Nanobody substitutions against a DUF3221 domain-containing protein

The target was a DUF3221 domain-containing protein from Pontibacillus yanchengensis.

Target sequence: MKKLIPFILVAFVLGSCGQSSNQQEGIVALKKDDVNNLTEILLIPNTSEDEISNKNAEELEDMAKEEDGAYYHFPREEYKSLKIGNKIIVNWDGSQSSSDPPLRTAEKIKVVSN

Starting nanobody, numbered sequentially along the chain: QVQLVESGGGLVQAGGSLRLSCAASGIISSIVENGWYRQAPGKERELVAGIRVLSGRTYYADSVKGRFTISRDNAKNTVYLQMNSLKPEDTAVYYCAAVALLGRLVTYWGQGTQVTVSS

Co-folded model of the target and the binder:
Amino acid sequence: MKKLIPFILVAFVLGSCGQSSNQQEGIVALKKDDVNNLTEILLIPNTSEDEISNKNAEELEDMAKEEDGAYYHFPREEYKSLKIGNKIIVNWDGSQSSSDPPLRTAEKIKVVSN
Amino acid sequence: QVQLVESGGGLVQAGGSLRLSCAASGIISSIVENGWYRQAPGKERELVAGIRVLSGRTYYADSVKGRFTISRDNAKNTVYLQMNSLKPEDTAVYYCAAVALLGRLVTYWGQGTQVTVSS
Repeated sequence: MKKLIPFILVAFVLGSCGQSSNQQEGIVALKKDDVNNLTEILLIPNTSEDEISNKNAEELEDMAKEEDGAYYHFPREEYKSLKIGNKIIVNWDGSQSSSDPPLRTAEKIKVVSN
Repeated sequence: QVQLVESGGGLVQAGGSLRLSCAASGIISSIVENGWYRQAPGKERELVAGIRVLSGRTYYADSVKGRFTISRDNAKNTVYLQMNSLKPEDTAVYYCAAVALLGRLVTYWGQGTQVTVSS
């Protein structure tokens, strides 16, 4: 129900609702380019390049499931220099598949560090 | 503007097999993921199996791993679910789904096909 008290806190709200975050930071763990002009990456939050370096795709998907990671599609020509191990921030459009890890469409990618 | 038609459901004894088919039509070049979901009476619809079109990677619910196989025939625009070693708890309406990239991701659903596994 409610917290009518203003904290005052801004809460504001808390409660209510419902806004999902459309931004995610993580390490690029898998990357595949398609001949149909898309790139797909797997992004895993809360990890490092060293932790992913000796893992196969199934293990990396399991890590992504545990850390709430996702696959992202974007036009192949836009981020050609992106590579496995990069730390990035992805903004996405709020739509996603029901799979786990889910599939999302990236709107913007920023490399935070190499 | 993707239409999906499932077929292959029916009644089968425990331990038996069924193969479900899902034919896609419409703007099928936009499909980036296919899946099978199921819903038993009184339960929420749940993922059974999926395939990412770009990478070819498949994924399965834990309850069906090793028994069910999803596959895709690109020439026929058809997705299959081979269901082996069926159990009574596999009884459900099975739905085909396609995720299309049409500016954003949009999911299309078939009308469902009933699978009933008798003991």

All structures and binding outcomes described here were predicted computationally, not measured.

1. S55L replaced a CDR2 serine that only grazed target K32 and E40. The modelled interface was essentially unchanged, and the starting design remained the parent. Leucine lay against both residues and reached target Y71, but the extra contact brought no clear benefit.

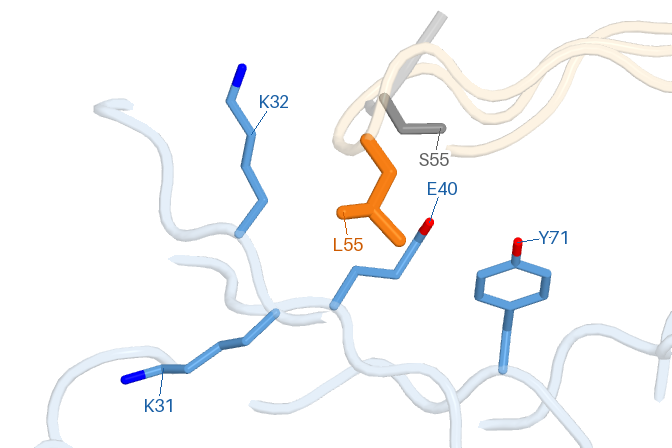
S55L near target K31, K32, E40 and Y71, with the old side chain gray, the new one orange and target residues blue. Only one of the repeated predictions is pictured each time, with dashes for its possible hydrogen bonds; only those that persist from model to model count as bonds in the text.

2. G103A+R104Y+L105A altered CDR3, where G103 brushed target D93 and R104 touched target S95. Binder L105 hydrogen-bonded to S95 through its backbone and nestled against target S95, Q96, L103 and R104. The variant was expected to be a much weaker binder. It had no reliable pose; shortening L105 was a plausible cause, but the substitutions could not be separated.

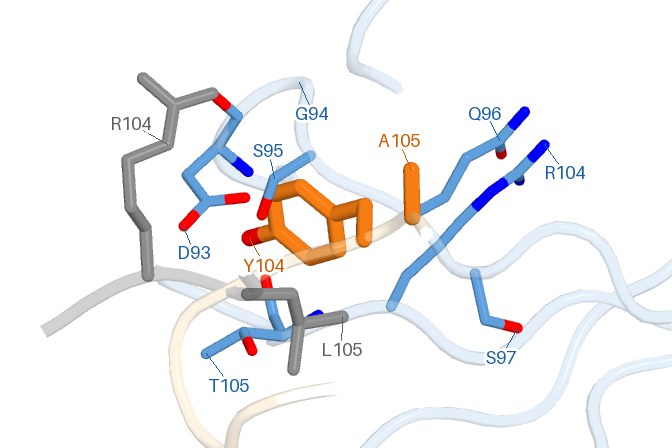
R104Y and L105A overlaid on the parent's pose, near target D93, S95, Q96 and R104.

3. Y59S removed a CDR2 ring that rested on target S99. Predicted binding held level. Serine made no steady contact, but binder L47 now touched S99, perhaps compensating.

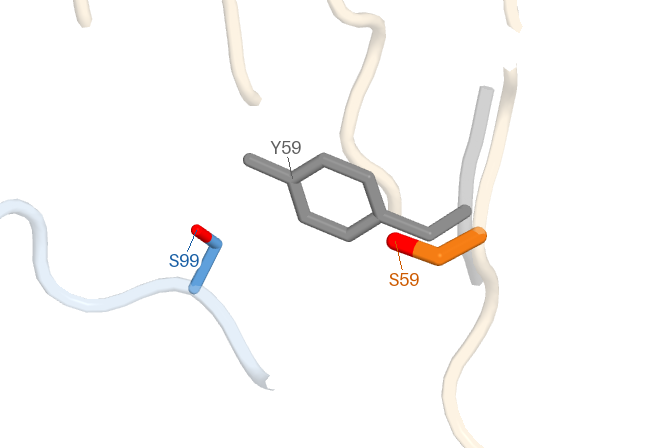
Y59S beside target S99.

4. E33S shortened the CDR1 glutamate that hydrogen-bonded to target S97 and S99. The modelled interface deteriorated sharply, leaving the nanobody's placement uncertain. Serine was probably too short to reach these loop residues.

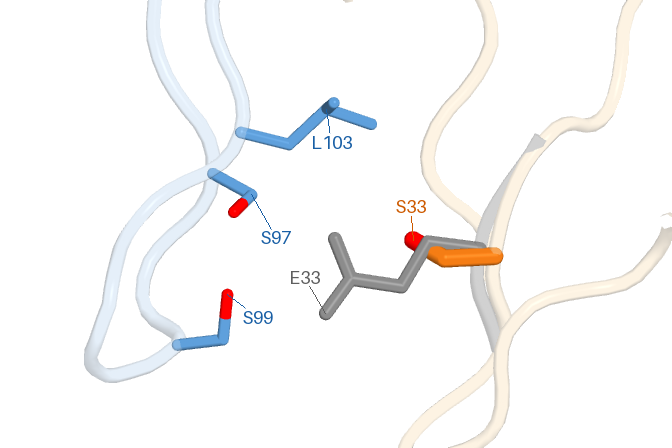
E33S overlaid on the parent's pose, near target S97, S99 and L103.

5. L105K put a charge on the CDR3 side chain lying among target S95, Q96, L103 and R104. A much weaker binder was expected, and no dependable pose emerged. The site likely favored a hydrophobic group over a positive charge next to the target's arginine.

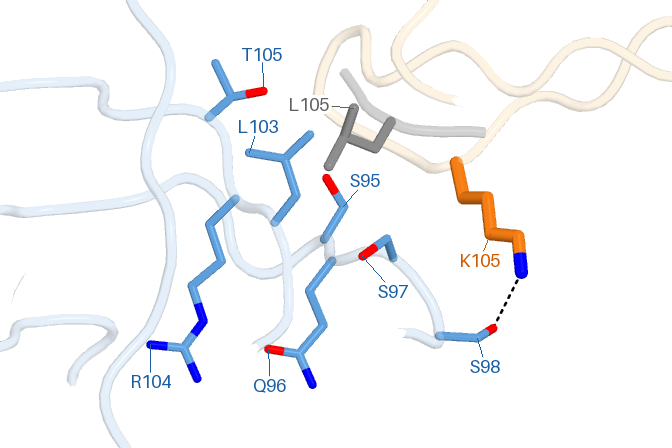
L105K among target S95, Q96, L103 and R104.

6. S55D placed an acid where serine had lightly touched target K32 and E40. The modelled interface neither improved nor deteriorated. Aspartate sat near the like-charged E40, a cost possibly offset by new contacts elsewhere, including binder L54 with target K32.

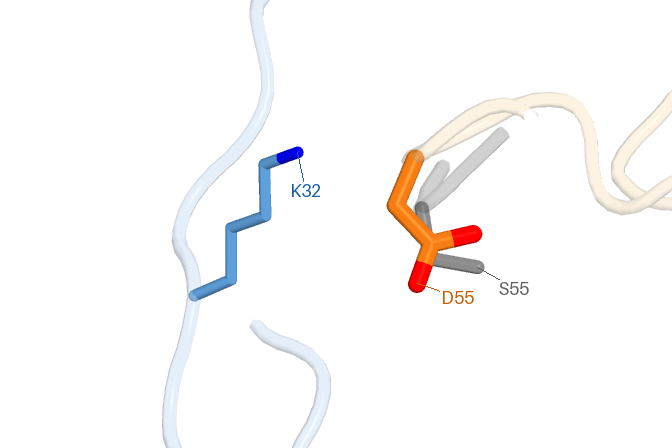
S55D near target K32, with the parent overlaid on the new pose.

7. R57F replaced the CDR2 arginine that lay along target A57 and E61 and formed a salt bridge with E61. This variant was expected to bind more weakly. Its pose was unreliable, but losing the charge pair with the acidic helix offered a likely explanation.

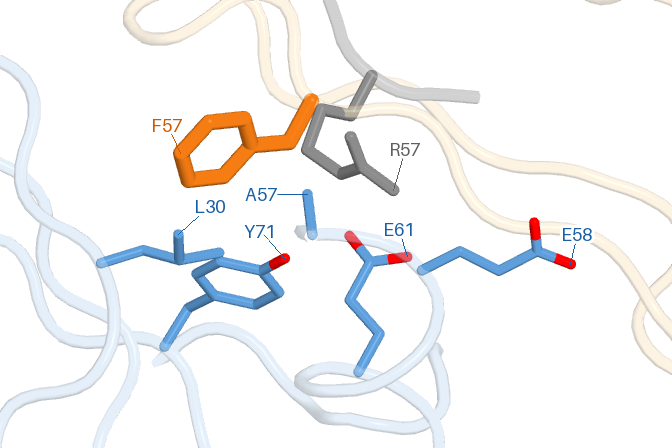
R57F near target A57, E58, E61 and Y71.

8. R52P changed a CDR2 arginine that touched target Y71 and hydrogen-bonded to target S99 and the backbone of target P101. The modelled interface deteriorated severely, with no trustworthy pose. Proline lacked arginine's reach and polar groups, and may also have distorted the binder's backbone.

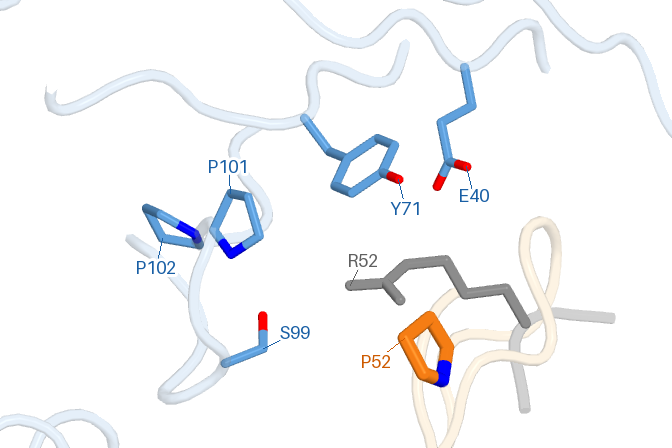
R52P near target Y71, S99 and P101.

9. E33Q exchanged the acid bonded to target S97 and S99 for an amide. Binding was expected to stay about the same. Glutamine kept the S99 hydrogen bond, while binder Y37 gained one to target S98 and binder R52 paired with target E61. Length and polarity seemed to matter more at position 33 than charge.

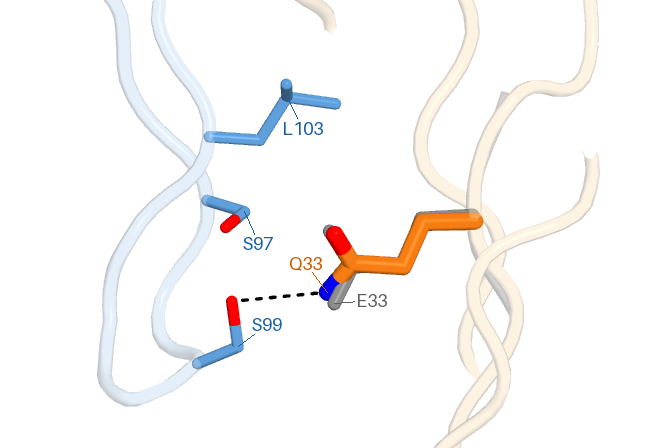
E33Q near target S97, S99 and L103.

10. E33W put a large aromatic in place of the same partner of target S97 and S99. The modelled interface deteriorated, and the nanobody could not be placed with confidence. The indole presumably fitted the serine loop less well than a flexible polar side chain.

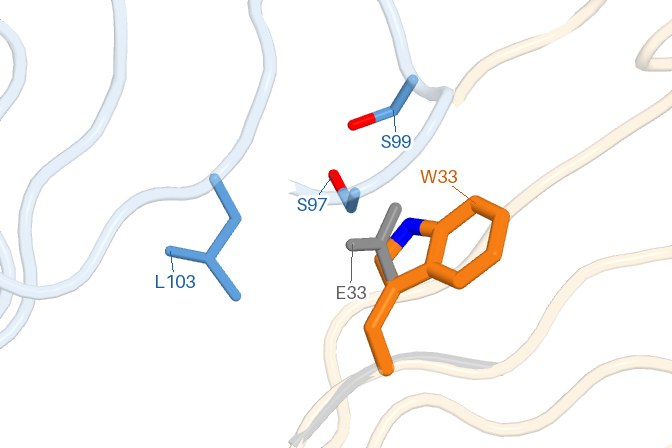
E33W overlaid on the parent's pose, near target S97, S99 and L103.

11. L54V trimmed a CDR2 leucine that contacted target D34, E40 and H73. The variant was expected to be a stronger binder and became the parent. Valine retained those contacts and added target L38, while binder S55 gained a hydrogen bond to E40. The shorter side chain may have let CDR2 settle more snugly against the strands.

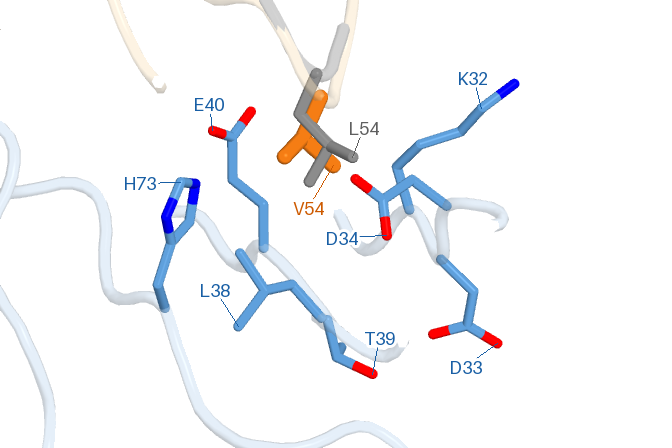
L54V among target D34, L38, E40 and H73.

12. V32L enlarged the CDR1 residue resting against target H73 and L103. The modelled interface showed no real change, so the parent stood. Leucine kept the same partners, and binder L101 took over a contact with H73 from binder V54, apparently an even trade.

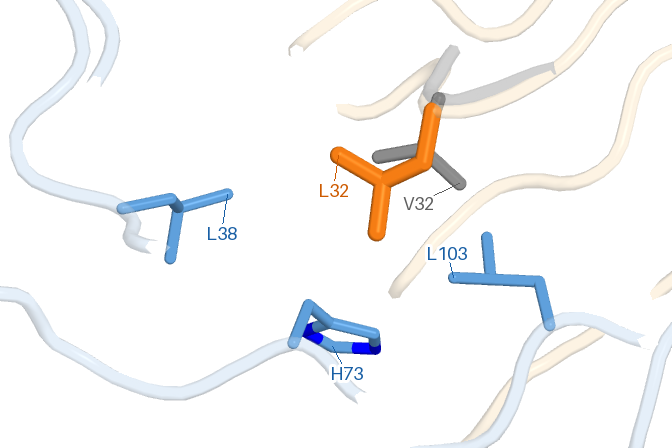
V32L near target L38, H73 and L103.

13. R52L substituted a hydrophobic side chain for the arginine that had touched target Y71 and bonded to target S99 and P101. A weaker binder was expected. Leucine preserved the Y71 contact but neither hydrogen bond, and binder V54 lost target L38. As with proline, the missing long polar side chain probably mattered.

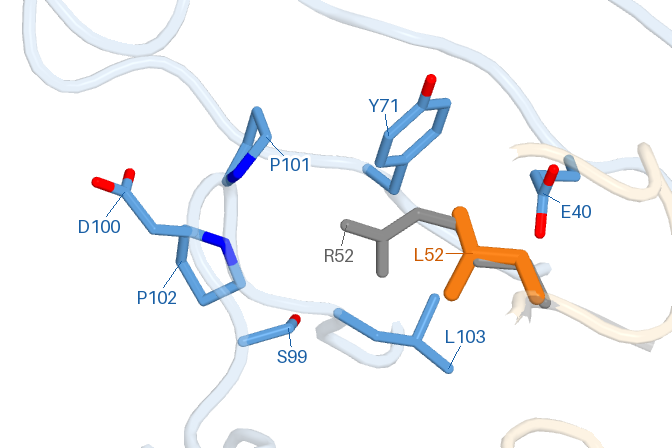
R52L near target Y71, S99 and P101.

14. L101H changed a CDR3 leucine that, in this parent, only skimmed target T105. The modelled interface deteriorated. Histidine touched and hydrogen-bonded to T105, but binder V54 lost target L38 and binder R104 lost target S95. Those losses may have outweighed the new bond.

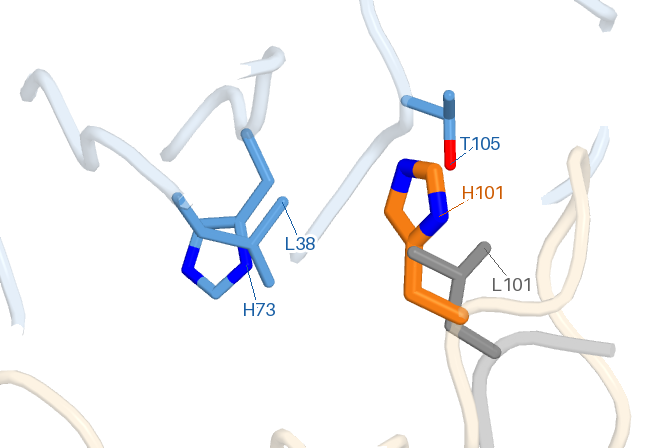
L101H near target L38, H73 and T105.

15. L105P replaced the leucine that sat among target S95, Q96, L103 and R104 and made a backbone hydrogen bond to S95. The variant was expected to be a far weaker binder and lacked a credible pose. Proline likely compromised both the hydrophobic fit and the backbone geometry behind that bond.

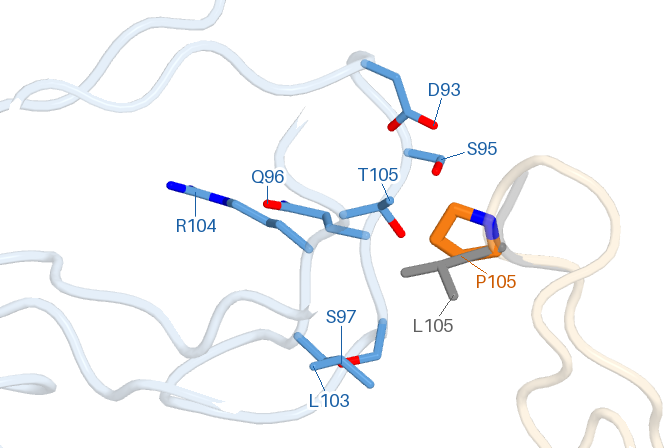
L105P overlaid on the parent's pose, near target S95, Q96, L103 and R104.

16. V32L+S55L+L101Y spanned all three CDRs. V32 had touched target H73 and L103, S55 had hydrogen-bonded to target E40, and L101 had grazed target T105. The modelled interface improved greatly, making this the new parent. Binder L32 kept its predecessor's partners, L55 spread across target L30, K31, E40 and Y71, and Y101 lay against H73 and T105. Broader coverage of the strands probably helped. V32L and S55L had each been neutral alone, but L101Y was never isolated, so the gain could have come from tyrosine or from the combination.

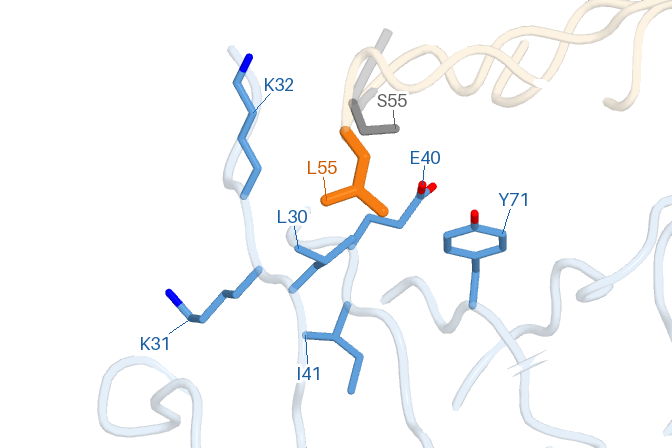
S55L near target L30, K31, K32, E40 and Y71.

17. Y59F removed the hydroxyl from the ring lying on target S99. The result was expected to be a stronger binder and was carried forward. Phenylalanine kept the S99 contact, binder V54 regained target L38, and binder R104 touched target S95, although binder R52 lost its contacts with target E40 and L103. Since serine at position 59 had been neutral, these shifts did not clearly explain the gain.

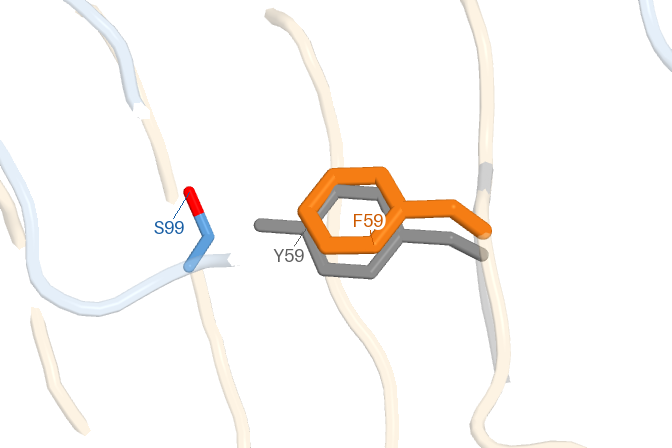
Y59F beside target S99.

18. V99Q introduced a longer, polar side chain where CDR3 met target S97. The modelled interface deteriorated. Glutamine still touched S97, but despite some new contacts elsewhere, binder V54 lost target L38, binder L55 lost target K32, and binder K65 lost a salt bridge to target E58. The larger residue may have nudged the nanobody out of position.

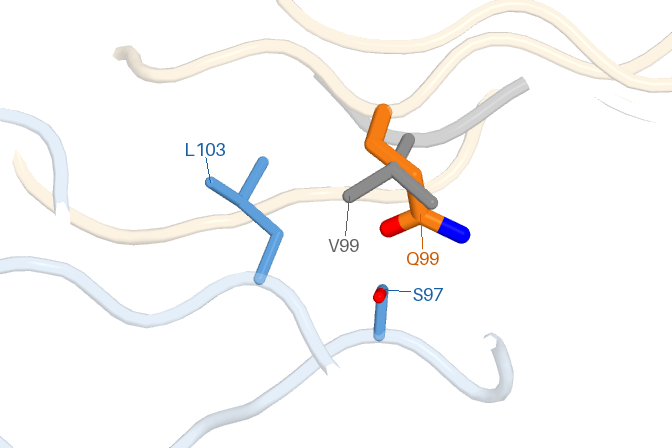
V99Q near target S97 and L103.

19. L32S+L55F+V99A changed L32, which contacted target H73 and L103; L55, which covered target K31, K32, E40 and Y71; and V99, which touched target S97. A much weaker binder was expected. Binder F55 added target L30, but S32 and A99 scarcely reached their partners. Shrinking these hydrophobic side chains was the likelier cause, though no substitution was tested alone.

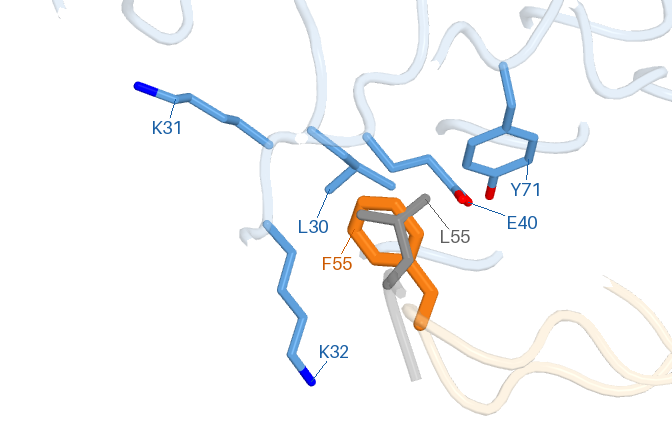
L55F near target L30, K31, K32, E40 and Y71.

The best design was variant 17, carrying V32L+L54V+S55L+Y59F+L101Y. It had a confidently modelled interface and was expected to be a much stronger binder than the starting nanobody.

Final sequence: QVQLVESGGGLVQAGGSLRLSCAASGIISSILENGWYRQAPGKERELVAGIRVVLGRTFYADSVKGRFTISRDNAKNTVYLQMNSLKPEDTAVYYCAAVAYLGRLVTYWGQGTQVTVSS

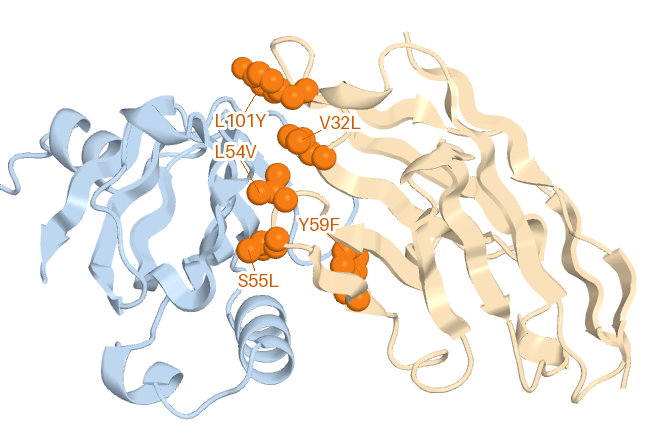
The final complex, with the target pale blue, the binder pale orange and side chains that differ from the start as orange spheres.

Against the target's S95–S99 loop, the predictions favored leucine at binder position 105, with its backbone bond to S95, and glutamate or glutamine at 33. They also favored valine at 99 and phenylalanine at 59, although the ring at 59 was not essential. Across the target's strands, they favored a compact valine at binder position 54 beside L38, together with the combination of leucine at 32 against H73 and L103, leucine at 55 over E40 and Y71, and tyrosine at 101 against H73 and T105. Arginine was preferred at binder position 57, paired with target E61, and at 52, even though its steady final contact was simply with target Y71.

The predictions disfavored lysine or proline at binder position 105, serine or tryptophan at 33, leucine or proline at 52, phenylalanine at 57, glutamine at 99 and histidine at 101. Shrinking 32 and 99 together also looked risky, and an added contact was no assurance of stronger predicted binding.